# Fitting a minibinder to a Varroa very-long-chain (3R)-3-hydroxyacyl-CoA dehydratase

This site on the Varroa very-long-chain (3R)-3-hydroxyacyl-CoA dehydratase posed a mixed chemical problem. Its helices offered a long, greasy surface, bordered by basic side chains and by a loop with both aromatic and polar groups. A 65-residue minibinder had to cover the hydrocarbon while finding partners for the charges. No binder described here was ever made or assayed, so all structures and binding effects are computed predictions.

Target sequence: MCKKEQSTFAKLYLTAYNGLQAASWSYVLIKSLSFMFEKQCYKGAFGNIELELGVAQTAGVMEVVHGVTGLVRANPLLTFIQMLSRIVVYWGILVAVPESRLQIGLPMLLVAWSIAEITRYLFYGLSLYNACPPILTWCRYSFFIILYPIGVSGELLSIYSALPYVKERGLFSINLPNPYNFSFDYHLVLVITMLIYLPGLPKLYSHMLSQRSKVLYPPKEKQ

Starting binder: DQKKQIIIMIEILREIKKAIKKEREERKENGDDDDDEEDDLELLEELIEIFMKILKIVLKFLSQQ

In the starting model, the binder's first helix lay against target residues 184–192. Its second helix ran from target L77 and L78 to I192, and its acidic side chains paired with target R73, K203, K214 and K222. Each round mutated the current lead, initially this starting binder.

## Round 1: D40L, L43Y and I54M

Together, D40L, L43Y and I54M made the binder far less sticky toward the target in the prediction. Binder D40 and L43 had shared target L78, L43 had also reached target L204 and H207, and I54 had covered target L195, I196 and P199. The variant could not be placed reliably, so its contacts offered no explanation. The set was dropped.

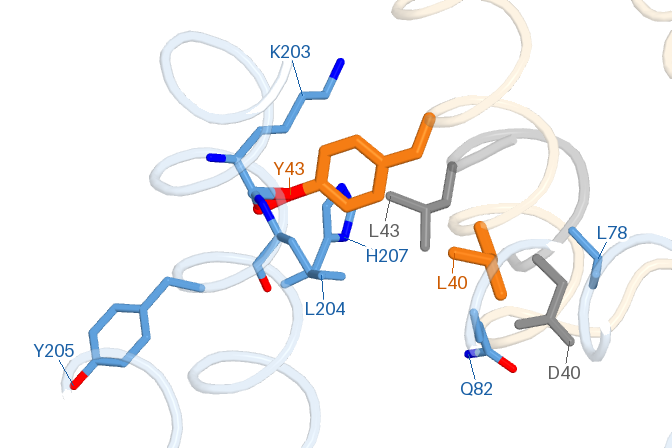
L43Y and D40L near target L78, K203, L204 and H207, with old side chains gray, new ones orange and target residues blue. In every panel, a dashed line is a polar contact in that particular model; the description keeps to bonds found in a majority of the models.

## Round 2: I6E, D36Q and F51V

The binder bearing I6E, D36Q and F51V was predicted to stick about as well as the current lead. Binder E6 gave up isoleucine's hydrophobic contact with target I192 and only grazed L188. Binder Q36 gained a hydrogen bond to target Q211, while V51 still met target I196. Gains and losses may have cancelled, and none of the mutations was kept.

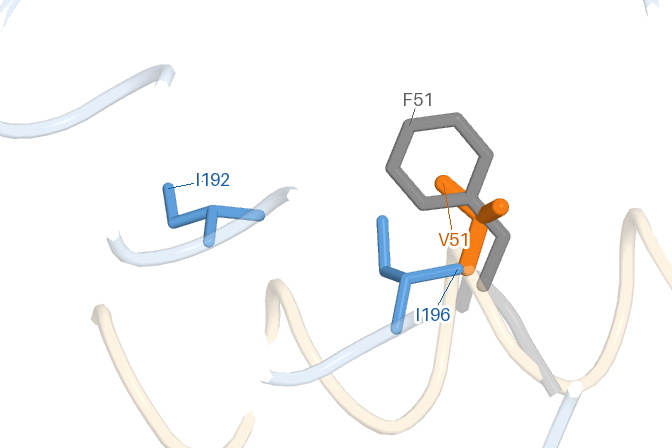
F51V beside target I192 and I196.

## Round 3: I54L

Adopting I54L was expected to leave the target more weakly held. Leucine kept target L195 and I196 but lost P199. Since the two side chains are isomers, shape probably mattered more than greasiness here. Isoleucine stayed.

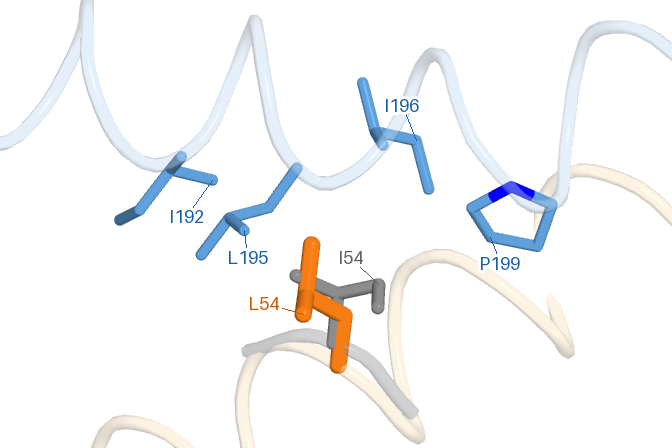
I54L among target I192, L195, I196 and P199.

## Round 4: I8R

Modelled engagement of the target by the I8R variant intensified. Neither side chain made a steady target contact, so the interface did not readily explain the gain. Replacing an unused hydrophobic group with a charge may have suited an exposed position. I8R entered the current lead.

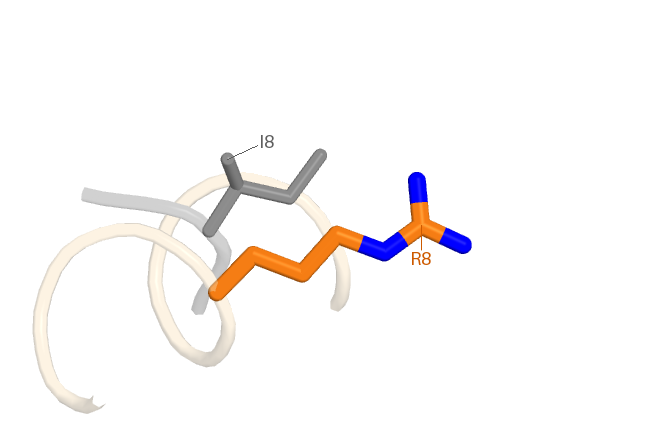
I8R, with no target residue close enough to be drawn.

## Round 5: L41D

For L41D, predicted affinity showed no real departure from the current lead. Leucine had only brushed target N75, whereas aspartate formed a hydrogen bond with it. Such a bond may barely repay the cost of displacing water. The mutation was not retained.

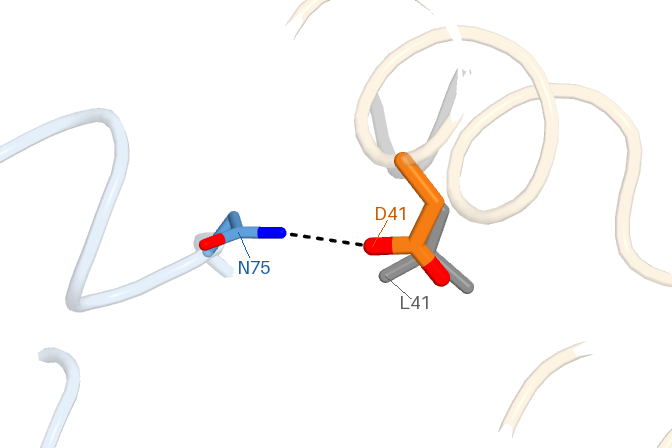
L41D next to target N75.

## Round 6: I54M

In this binder, I54M reduced predicted binding. Methionine touched target L195, I196 and P199, although the current lead's isoleucine reached only the first two. Contact with P199 therefore could not account for both this result and that of I54L. Isoleucine's stiffer, β-branched shape seemed the likelier advantage, and it remained.

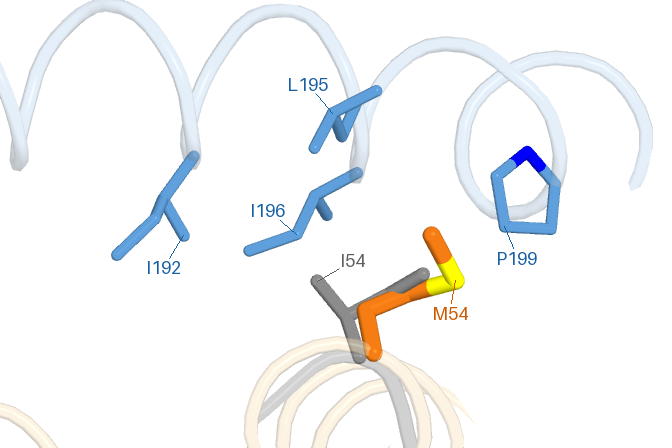
I54M among target I192, L195, I196 and P199.

## Round 7: D40E

D40E left the modelled binder essentially no more or less sticky. The longer acid rested against target L78 just as aspartate had, and binder D36 picked up a salt bridge to target K214. Either acid apparently served, and aspartate was kept.

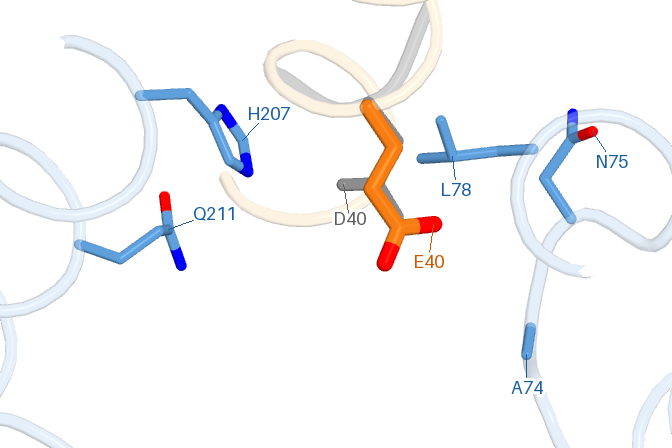
D40E near target N75, L78, H207 and Q211.

## Round 8: I16L, L41Q and L47Y

With I16L, L41Q and L47Y, the binder was predicted to stick worse than the current lead. Binder L16 settled against target L77, and Q41 remained marginal to target N75. Tyrosine at binder position 47 met target L78 in place of L204, while binder L55 lost target I192. The bulkier ring may have disturbed the helix's seating, but it was not tried alone. All three were discarded.

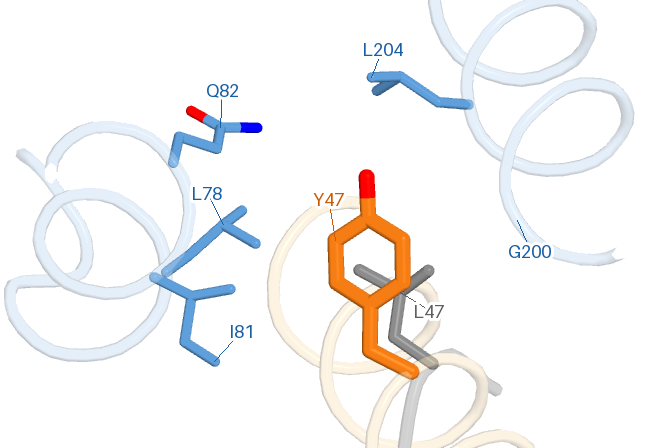
L47Y among target L78, I81, Q82, G200 and L204.

## Round 9: E46Y, I50V and V58I

With E46Y, I50V and V58I adopted, the target was expected to be held far more weakly. Binder Y46 hydrogen-bonded to the backbone of target P199 but forfeited the salt bridge to K203, which binder E42 took up. Binder V50 touched target I196 as well as P199, and I58 stayed on target I192. These contacts did not clearly explain so large a decline, and the set was rejected.

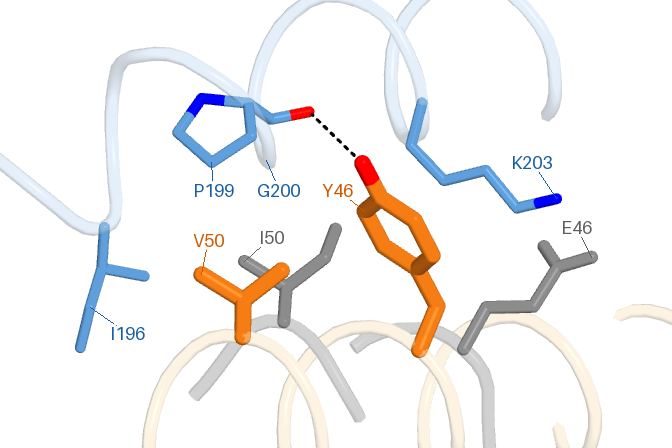
I50V and E46Y near target I196, P199, G200 and K203.

## Round 10: Q2R, Q5F and F51L

For the Q2R, Q5F and F51L variant, computed engagement waned. Binder R2 turned a hydrogen bond with target D185 into a salt bridge, and F5 traded a backbone hydrogen bond for contact with target F184 and V189. However, binder L51 only skimmed target I196, and V58 lost target I192. Looser packing along the second helix may have outweighed any gains. The current lead stood.

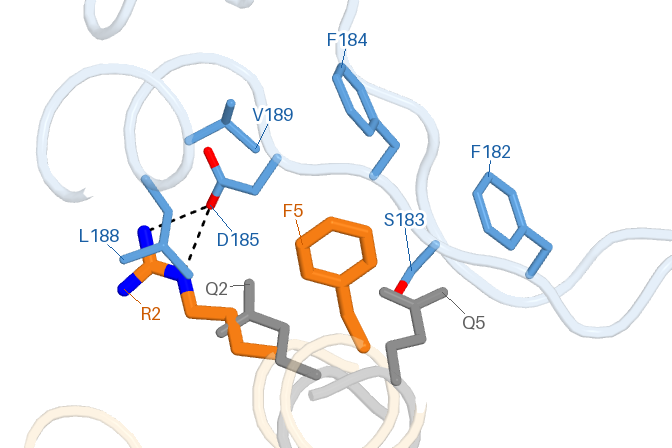
Q5F and Q2R near target F184, D185, L188 and V189.

## Round 11: L47W

L47W brought a decline in predicted affinity. Leucine had touched target L204, whereas tryptophan also reached L78, I81 and Q82 and hydrogen-bonded to the backbone of G200. The extra contacts did not explain the loss. Together with the tyrosine variant, this suggested that a large ring fitted awkwardly here, and leucine stayed.

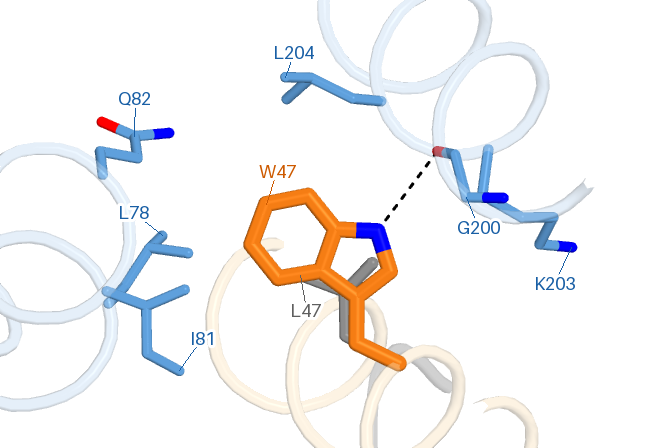
L47W among target L78, I81, Q82, G200, K203 and L204.

## Round 12: D1N

D1N did not appreciably alter predicted binding. Asparagine hydrogen-bonded to target S183, which aspartate had scarcely reached. A bond at a mobile chain end was probably worth little, and the mutation was set aside.

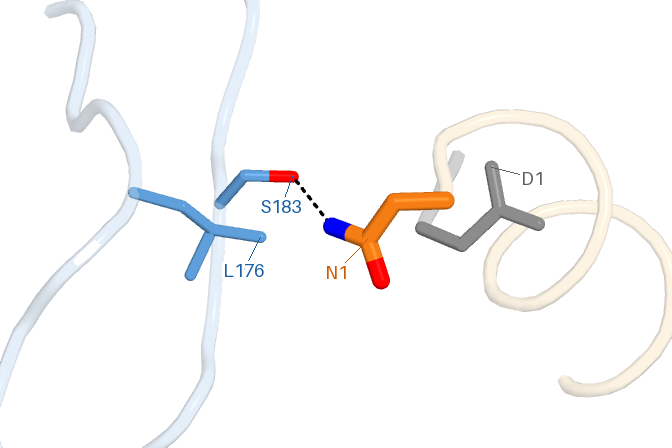
D1N beside target L176 and S183.

## Round 13: I16V

I16V left the binder about as sticky as before in the model. Both side chains made only glancing contact with target L77, so removing one carbon presumably cost little. The current lead was unchanged.

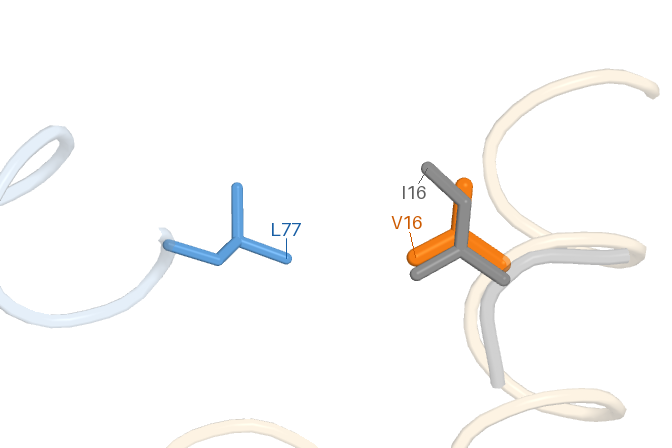
I16V near target L77.

## Round 14: F51M

The binder bearing F51M was predicted to stick better than the current lead. Methionine kept phenylalanine's contact with target I196 and added I81, linking two target helices. Its long, flexible chain probably found a fit that was unavailable to the ring or to the shorter valine and leucine. F51M was carried forward.

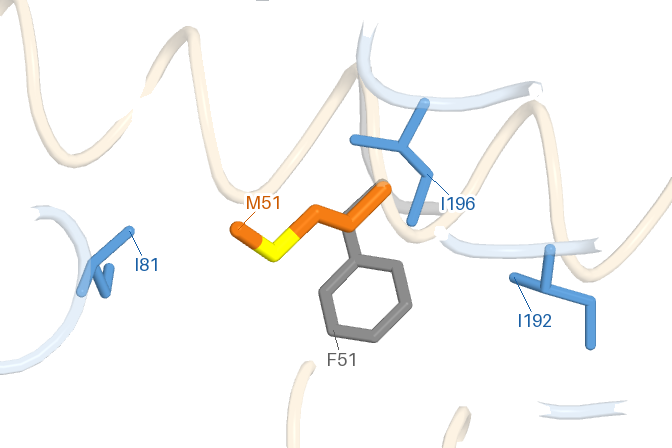
F51M with target I81, I192 and I196.

## Round 15: Q5M, E46D and L55H

Adopting Q5M, E46D and L55H was expected to tighten the hold on the target. Binder M5 gave up glutamine's hydrogen bond to the backbone of target D185 but extended its contacts from F184 and D185 to L188 and V189. Binder D46 preserved the salt bridge to target K203, H55 stayed against target I192, and D1 gained target L176. Wider hydrophobic coverage was a plausible cause, though no mutation was isolated. All three joined the current lead.

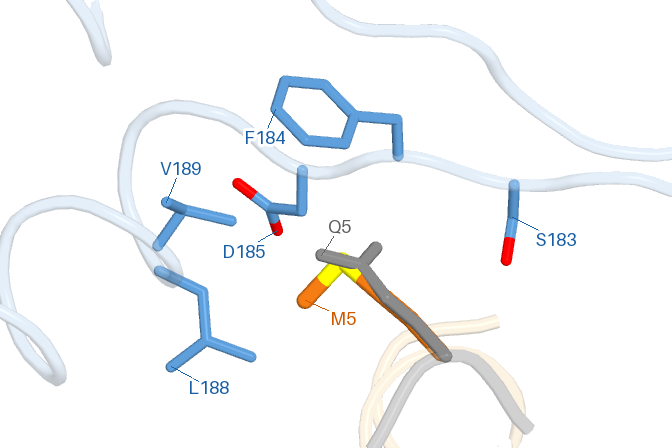
Q5M beside target F184, D185, L188 and V189.

## Round 16: M5A, I16L and I50W

With M5A, I16L and I50W, modelled engagement fell sharply. Alanine lost methionine's hold on target F184, D185, L188 and V189, and binder K4 and R8 lost their hydrogen bonds to target N181. Binder L16 remained marginal to target L77, while W50 kept target P199 but lost K203. Both the emptied patch and the bulky ring could have contributed. None was kept.

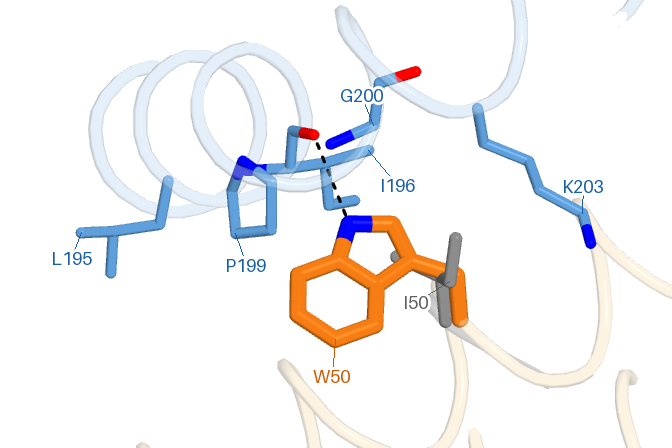
I50W near target L195, I196, P199, G200 and K203.

## The final design

The best design came from round 15 and carried Q5M, I8R, E46D, F51M and L55H. It was predicted to bind far better than the starting binder, with a confidently modelled interface.

Final binder: DQKKMIIRMIEILREIKKAIKKEREERKENGDDDDDEEDDLELLEDLIEIMMKIHKIVLKFLSQQ

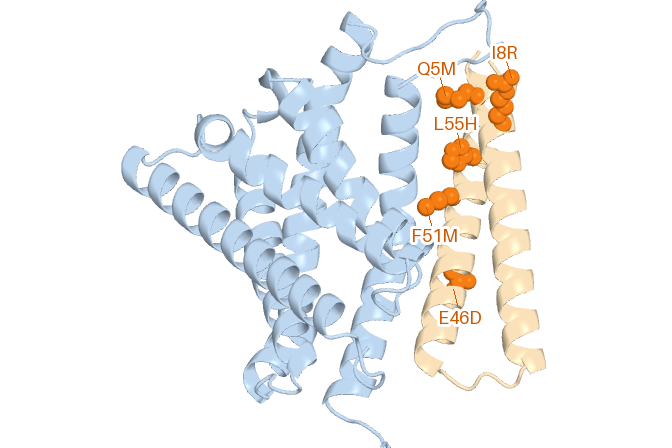
The whole final complex, with the target pale blue, the binder pale orange and side chains that differ from the start shown as orange spheres.

## What the predictions favored

The predictions favored well-fitted aliphatic side chains along the target's greasy helices. Binder M51 spanned target I81 and I196, I54 covered target L195 and I196, and L47 met target L204. Binder L43, L44, I50 and V58 continued that stripe. On the first helix, M5 and I6 covered the patch from target F184 to I192, although support for methionine came only from combined mutations.

Around this core, the favored design placed acids at binder positions 34, 39 and 46, opposite target R73, K214 and K203. Binder D1, Q2, K4 and R8 hydrogen-bonded to the target's loop, with arginine preferred over isoleucine at position 8. New hydrogen bonds from binder positions 1 and 41 brought no clear predicted gain.

The predictions argued most directly against leucine or methionine at binder position 54 and tryptophan at 47. Aromatic rings at 43, 46 or 50 and alanine at 5 were also suspect, but appeared only alongside other mutations. Overall, side-chain fit seemed a better guide than added contact.